# Editing a nanobody against an Enterococcus nucleotidyltransferase family protein

The target is a nucleotidyltransferase family protein from Enterococcus.

Target sequence: MIYSIEEIQSVIKPVCEAYRIREVYLFGSYARGEADEQSDLDFVVDTVDSKIVSLLDKMAFKNQLENLLDKEIDVILKSSLDNPSNRKRNPFFLKNIQEDMKVIYGAERQVFVN

Starting nanobody, numbered sequentially along the chain: QVQLVETGGGLVQPGGSLRLSCTASGFFFHIHVMNWVRQAPGKGLEWLSGIKGISGTAYYADSVKGRFTISRDNAKNTLYLQMNSLQPDDTAVYFCAKVLIYIPTGGGIRIVYGYWGQGTQVTVSS

Modelled complex:
């Protein structure tokens, strides 16, 4: 199964609302339009002021998305991208994510950006 | 608009069977996990079973495992619950649920968000 962006949005919206997520970005093969039936879904999640405050919360959020989308899900916190230590250890990883990122959820009115 | 309409409830004797149906519209049924929940008189909601849209993998609460079978027909946007070996304590309003979302708590989880239909009454009595 290869999801459309609209299908992904419809599934994640109630989860994001329940956890009070500020923004979610798609990256990786789905964001690039290169996904196949075996592709994972890769998300960057802005958890500022959300109900995700611990590793347990993040794992529950991730596991629920994996169950609902019936796919392997990577969840990267937006704060992790902004962390200088992660930039030093994984420079190409951060660059690839930043180049791919597309906003697919916002708590306020949102227009899709490239 | 999202609509979920449960049918197939009724009065049945102990040990009997019923098959519930839930007709869905207004959303991408084939990709959504679907659930059955019930509410007995004076009690809270109890999750019974869930089924994934893509894989069709089914899950059951211990209280109904072996007696109830969840299934779906994505072409007809319809969810089913086959209920066998019904007992008086299965008496409840049964609801079809599109989404159930939980939050971790100190010793478990708590369902804090769900979307379900109006339900269908199942009564098991002699």

The structures here are computed, so read every effect on binding as a prediction rather than a measurement.

## Step 1: p.Tyr102Ser

Problem: What happens when Tyr102, in the binder's CDR3 loop, becomes serine?

Solution: p.Tyr102Ser scores below the starting sequence and is dropped. Tyr102 rests against target Gln64 and makes backbone hydrogen bonds to target Tyr19 and Gln64. With serine, the binder cannot be placed reliably, which suggests that the ring helps seat the loop.

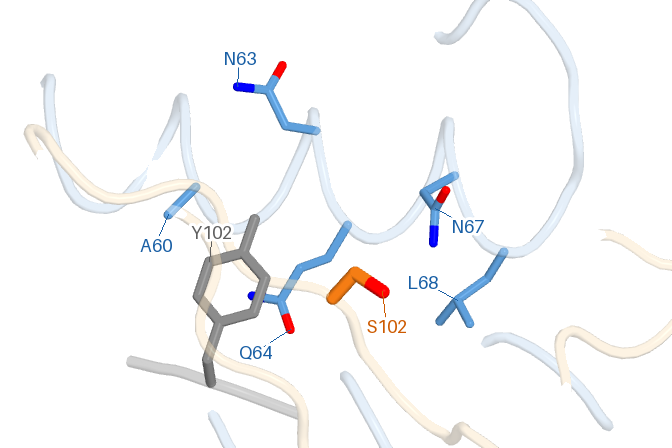
p.Tyr102Ser overlaid on the earlier pose, with the old side chain gray, the new one orange and target residues, including Gln64 and Leu68, blue. Only one of the repeated predictions is pictured each time, with dashes for its possible hydrogen bonds; the discussion ignores those that don't recur across predictions.

## Step 2: p.Leu100Asp

Problem: How does a negative charge fare at CDR3 position 100?

Solution: p.Leu100Asp ranks higher and becomes the parent sequence for the next edit. Leucine only grazes target Gln64, whereas aspartate sits against target Pro14. A short polar side chain may let the loop settle closer to that helix.

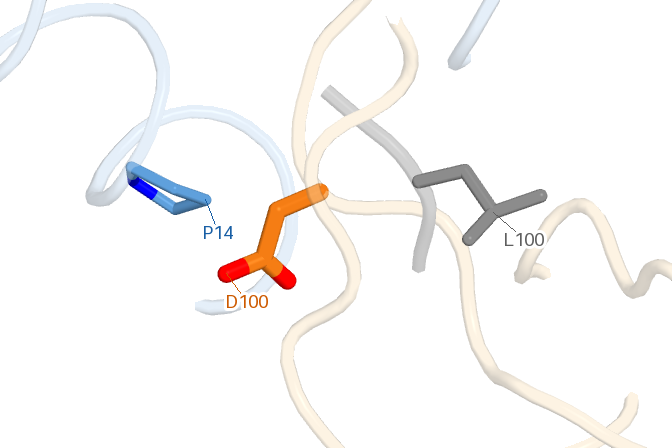
p.Leu100Asp beside target Pro14, with the old binder overlaid on the new pose.

## Step 3: p.Lys52Arg

Problem: Are lysine and arginine interchangeable at CDR2 position 52?

Solution: p.Lys52Arg underperforms in silico, so lysine stays. Lysine lies against target Asn67, while arginine hydrogen-bonds to it and forms a salt bridge with target Asp70. These contacts look favorable and do not explain the decline.

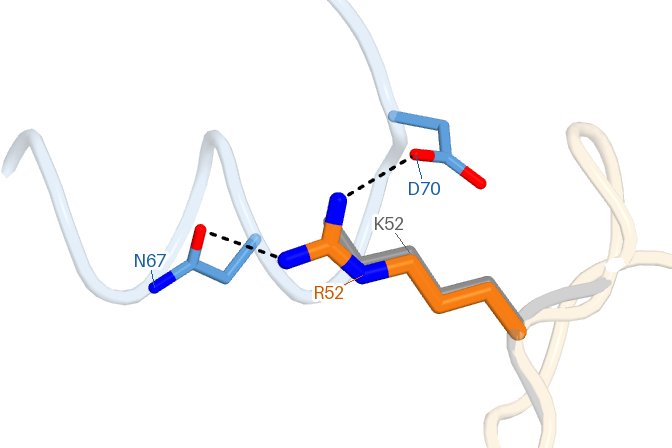
p.Lys52Arg with target Asn67 and Asp70.

## Step 4: p.Ile31Val

Problem: What does removing one carbon from Ile31 in CDR1 do?

Solution: p.Ile31Val is predicted to be advantageous and is kept. Both side chains touch target Tyr3, Glu7 and Val11. Elsewhere, binder His32 gains contact with target Ser10 and binder Lys52 forms a salt bridge with target Asp70, which binder Ile54 stops touching. The smaller residue may allow its neighbors to resettle.

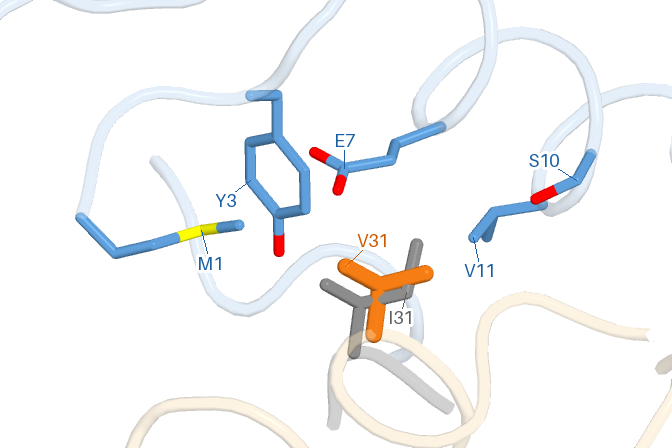
p.Ile31Val among target Met1, Tyr3, Glu7, Ser10 and Val11.

## Step 5: p.Ser55Arg

Problem: Does a positive charge at CDR2 position 55 change the ranking?

Solution: p.Ser55Arg scores about level with the parent sequence, which is retained. Arginine replaces serine's side-chain hydrogen bond to target Asp70 with packing and a salt bridge. Both make a backbone hydrogen bond to that residue, which may matter more.

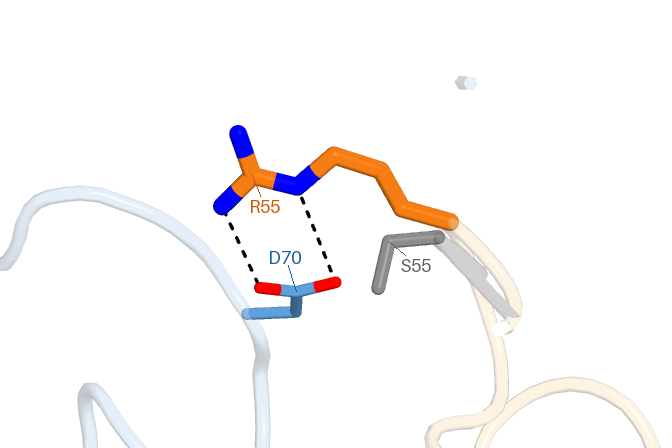
p.Ser55Arg next to target Asp70.

## Step 6: p.Ile54Val/p.Ile101Val

Problem: What follows when isoleucines in CDR2 and CDR3 both shrink to valine?

Solution: p.Ile54Val/p.Ile101Val is a better predicted binder, and both edits carry forward. Position 54 stays against target Met1 and Tyr3. Position 101 keeps target Val15 but exchanges target Tyr19 and Gln64 for Ala18, a small nonpolar partner suited to valine. Neither edit can be credited alone.

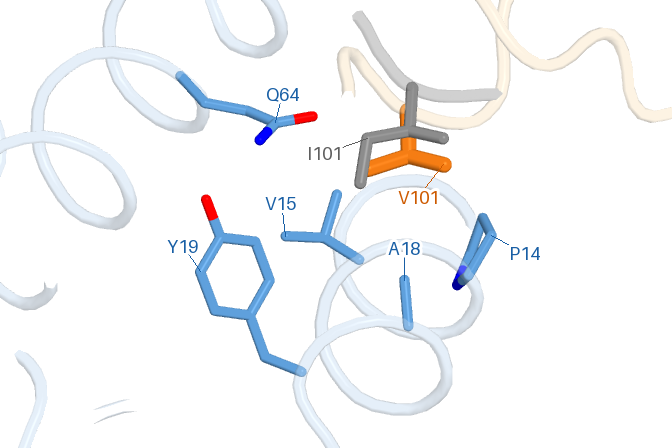
p.Ile101Val near target Val15, Ala18, Tyr19 and Gln64.

## Step 7: p.Val101Leu

Problem: How does leucine compare with valine at CDR3 position 101?

Solution: p.Val101Leu is predicted to be tolerated, ranking about the same, and valine stays. Valine nestles against target Val15 and Ala18, while leucine lightly brushes these and target Pro14, Gln64 and Leu68. Broader contact may offset looser packing.

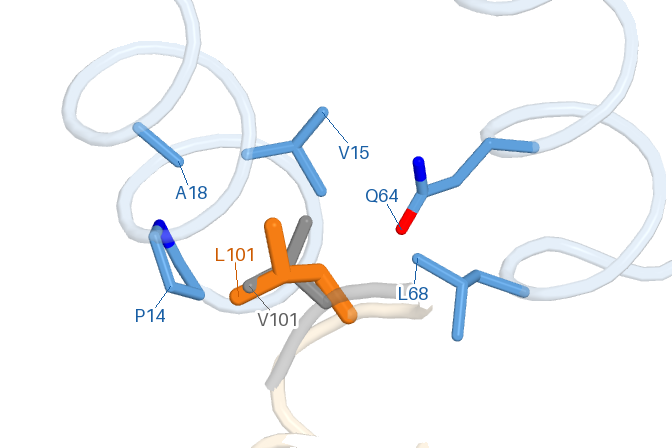
p.Val101Leu with target Pro14, Val15, Ala18, Gln64 and Leu68.

## Step 8: p.His30Arg

Problem: What does arginine do in place of His30 in CDR1?

Solution: p.His30Arg leaves the ranking essentially unchanged and is not adopted. Both residues touch target Met1, and the hydrogen bond to target Glu7 becomes a salt bridge. Binder Val31 loses contact with target Met1, so gains and losses may cancel.

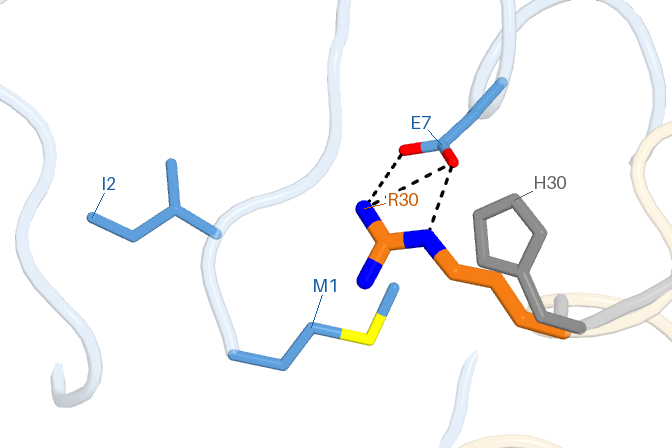
p.His30Arg alongside target Met1, Ile2 and Glu7.

## Step 9: p.Val33Met

Problem: How does a longer hydrophobic side chain fare at CDR1 position 33?

Solution: p.Val33Met scores far below the parent sequence and is discarded. Valine packs against target Leu68, which methionine hardly touches despite its length. This spot seems to suit a compact, branched shape.

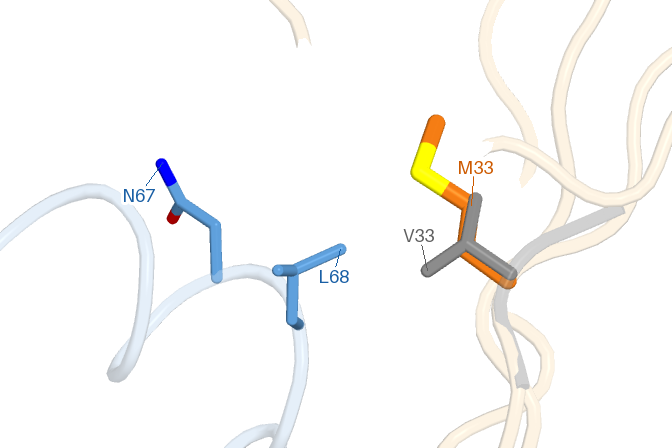
p.Val33Met beside target Asn67 and Leu68.

## Step 10: p.Asp100Tyr

Problem: What if an aromatic ring replaces Asp100 in CDR3?

Solution: p.Asp100Tyr ranks far lower, so aspartate remains. Tyrosine gives up target Pro14 and merely skims target Gln64, as leucine does in step 2. Binder His30 also loses target Met1, and binder Val101 loses target Ala18, suggesting that bulk here disturbs the wider interface.

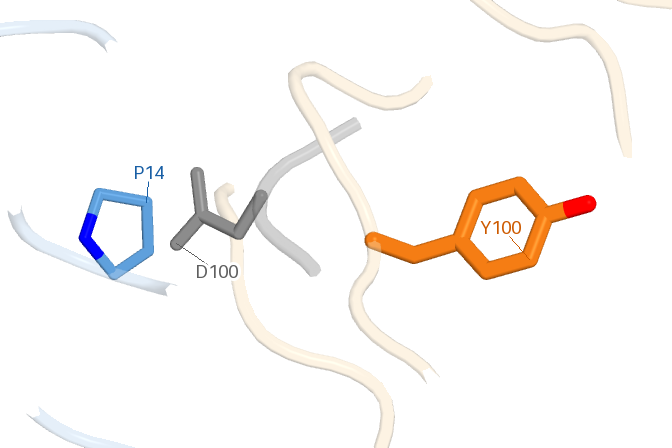
p.Asp100Tyr with target Pro14.

## Step 11: p.Lys52Glu

Problem: What does reversing the charge at CDR2 position 52 do?

Solution: p.Lys52Glu is predicted to be severely damaging and is dropped. In the parent sequence, lysine hydrogen-bonds to target Asn67 and forms a salt bridge with target Asp70. The glutamate variant has no dependable modeled placement, and repulsion from that aspartate is a plausible cause.

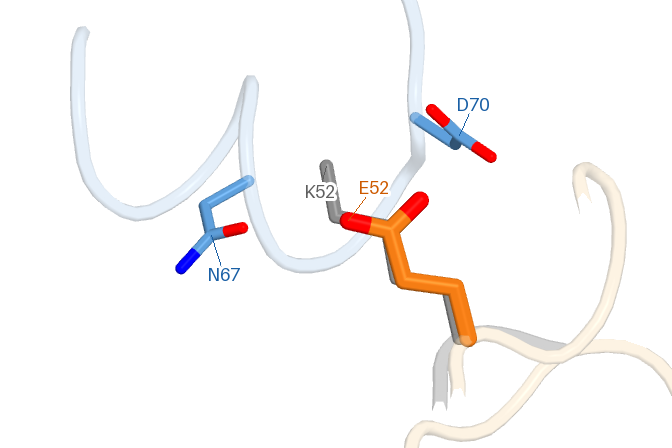
p.Lys52Glu overlaid on the earlier pose, near target Asn67 and Asp70.

## Step 12: p.His32Trp/p.Lys52Tyr

Problem: How do large aromatics fare in CDR1 and CDR2 together?

Solution: p.His32Trp/p.Lys52Tyr is a much poorer predicted binder, and neither edit is kept. Binder His32 hydrogen-bonds to target Ser10 and touches target Val11, while binder Lys52 engages target Asn67 and Asp70. The variant's pose is too uncertain to assign contacts. Crowding or lost polar bonds at either position could be responsible.

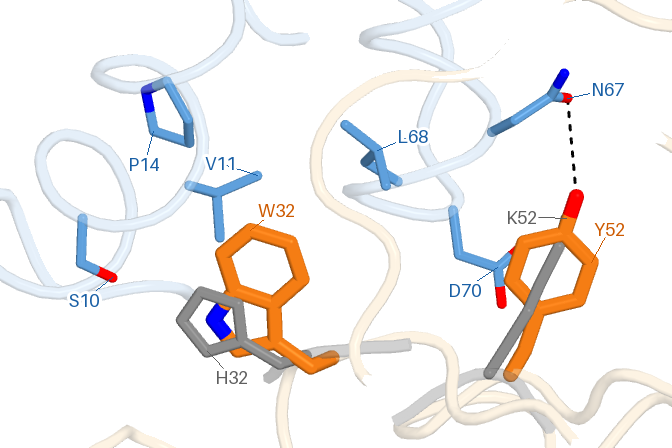
p.His32Trp/p.Lys52Tyr with target Ser10, Val11, Asn67 and Asp70.

## Step 13: p.His32Phe/p.Val101Ile

Problem: What comes of pairing phenylalanine at CDR1 position 32 with isoleucine at CDR3 position 101?

Solution: p.His32Phe/p.Val101Ile ranks lower, and the parent sequence stands. Phenylalanine still touches target Ser10 and Val11 but cannot make histidine's hydrogen bond. Isoleucine keeps target Val15 and trades target Ala18 for Gln64. Either edit, or both, could account for the drop.

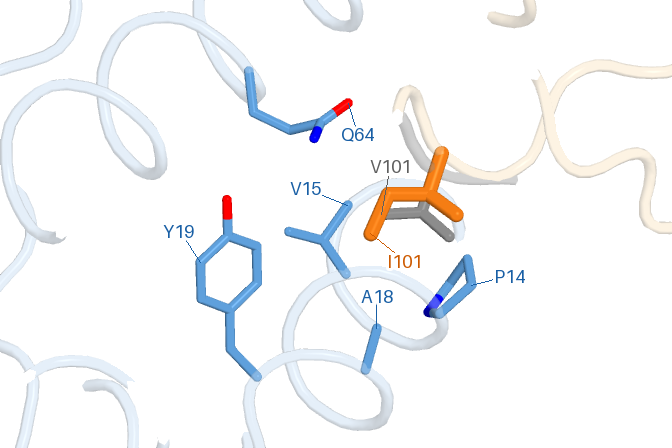
p.Val101Ile near target Val15, Ala18, Tyr19 and Gln64.

## Step 14: p.Pro104Gly

Problem: Does it matter whether CDR3 position 104 is proline or glycine?

Solution: p.Pro104Gly underperforms by a wide margin in silico, so proline stays. Proline only brushes target Tyr19, glycine makes no lasting contact, and binder His30 loses target Met1. So little direct contact hardly explains the effect, but proline's rigid ring may hold the loop in shape.

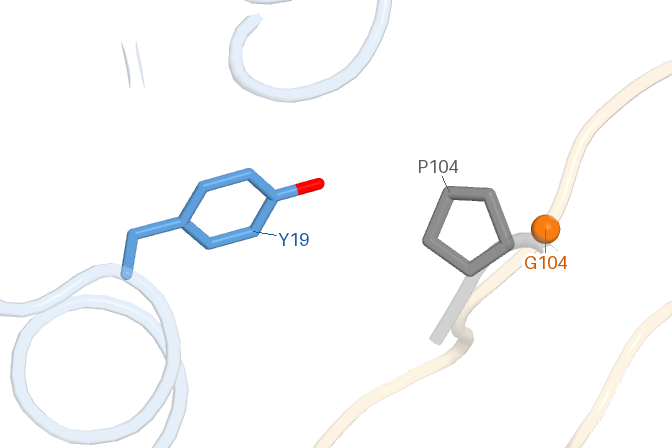
p.Pro104Gly with target Tyr19.

## Step 15: p.Gly53Pro

Problem: What happens when Gly53 in CDR2 becomes proline?

Solution: p.Gly53Pro outperforms the parent sequence in silico and is kept. Glycine has no consistent partner, whereas proline rests on target Asp70. Binder Val54 gains packing and a backbone hydrogen bond with that aspartate, although binder Lys52 loses its salt bridge to it. A stiffer CDR2 may fit this target loop more closely.

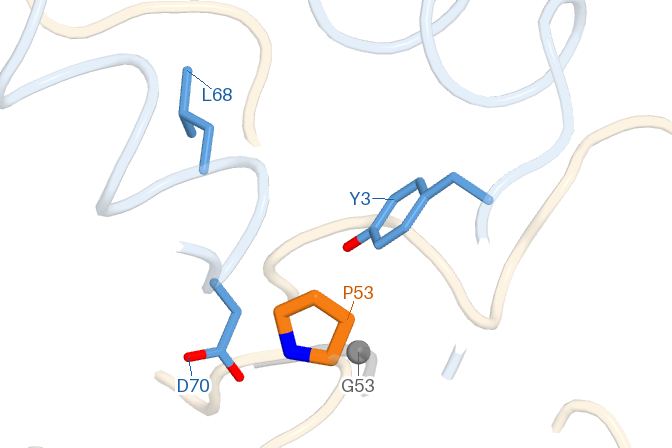
p.Gly53Pro among target Tyr3, Leu68 and Asp70.

## Step 16: p.Val33Met

Problem: With binder Pro53 in place, how does methionine fare at CDR1 position 33?

Solution: p.Val33Met scores below this parent sequence too, and valine stays. Valine's packing against target Leu68 again gives way to a glancing touch, supporting the idea that shape matters here beyond hydrophobicity.

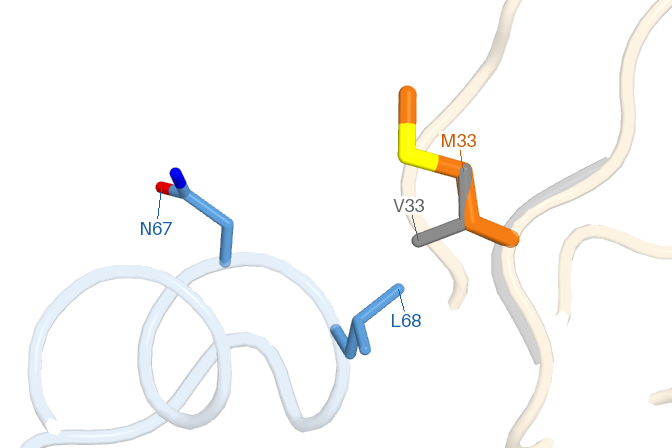
p.Val33Met next to target Asn67 and Leu68.

## Step 17: p.Asp100Val

Problem: How does a small nonpolar residue compare with Asp100 in CDR3?

Solution: p.Asp100Val is a poorer predicted binder and is not adopted. Valine preserves the contact with target Pro14, but binder Val101 loses target Ala18. Reaching that proline seems insufficient, and aspartate's polarity or shape may help position its neighbor.

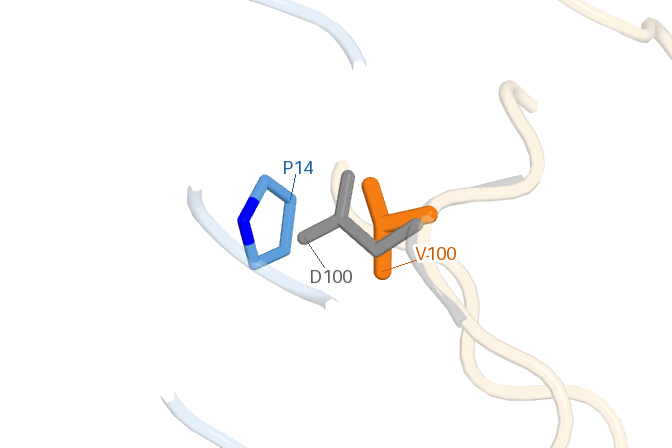
p.Asp100Val beside target Pro14.

## The resulting design

The best design overall carries p.Ile31Val/p.Gly53Pro/p.Ile54Val/p.Leu100Asp/p.Ile101Val. It ranks far above the starting sequence, and its interface is predicted with confidence.

Final sequence: QVQLVETGGGLVQPGGSLRLSCTASGFFFHVHVMNWVRQAPGKGLEWLSGIKPVSGTAYYADSVKGRFTISRDNAKNTLYLQMNSLQPDDTAVYFCAKVDVYIPTGGGIRIVYGYWGQGTQVTVSS

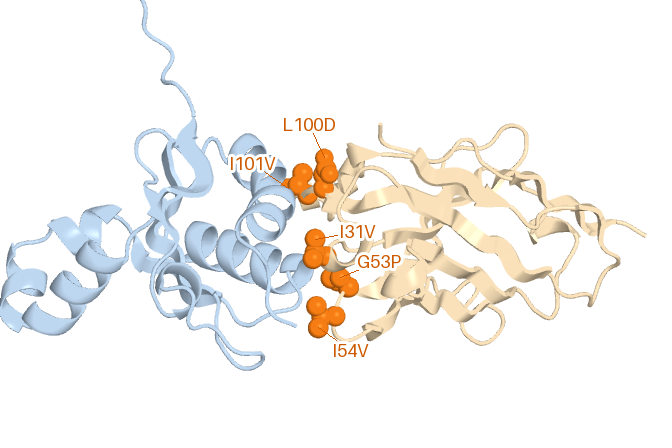
The whole final complex, with the target pale blue, the binder pale orange and side chains that differ from the start as orange spheres.

## What this target wants from a binder

In CDR1, the predictions favor compact valines at 31 and 33, the first against target Tyr3 and Val11 and the second against target Leu68. Binder Phe28 lies along the helix at target Glu6, Glu7 and Ser10, while binder His30 and His32 hydrogen-bond to target Glu7 and Ser10, respectively.

In CDR2, they favor Lys52, Pro53, Val54 and Ser55 gathered around target Asp70, using packing and hydrogen bonds. Salt bridges from arginine at binder positions 30, 52 or 55 bring no predicted gain.

In CDR3, they favor a short, polar Asp100 against target Pro14, valine or leucine at 101 near target Val15 and Ala18, an aromatic Tyr102 against target Gln64 and Leu68, and a rigid Pro104.

The predictions argue against giving the binder methionine at 33, arginine or glutamate at 52, leucine, valine or tyrosine at 100, serine at 102, or glycine at 104. Tryptophan or phenylalanine at 32 and tyrosine at 52 also warrant caution, although they appear only in paired edits.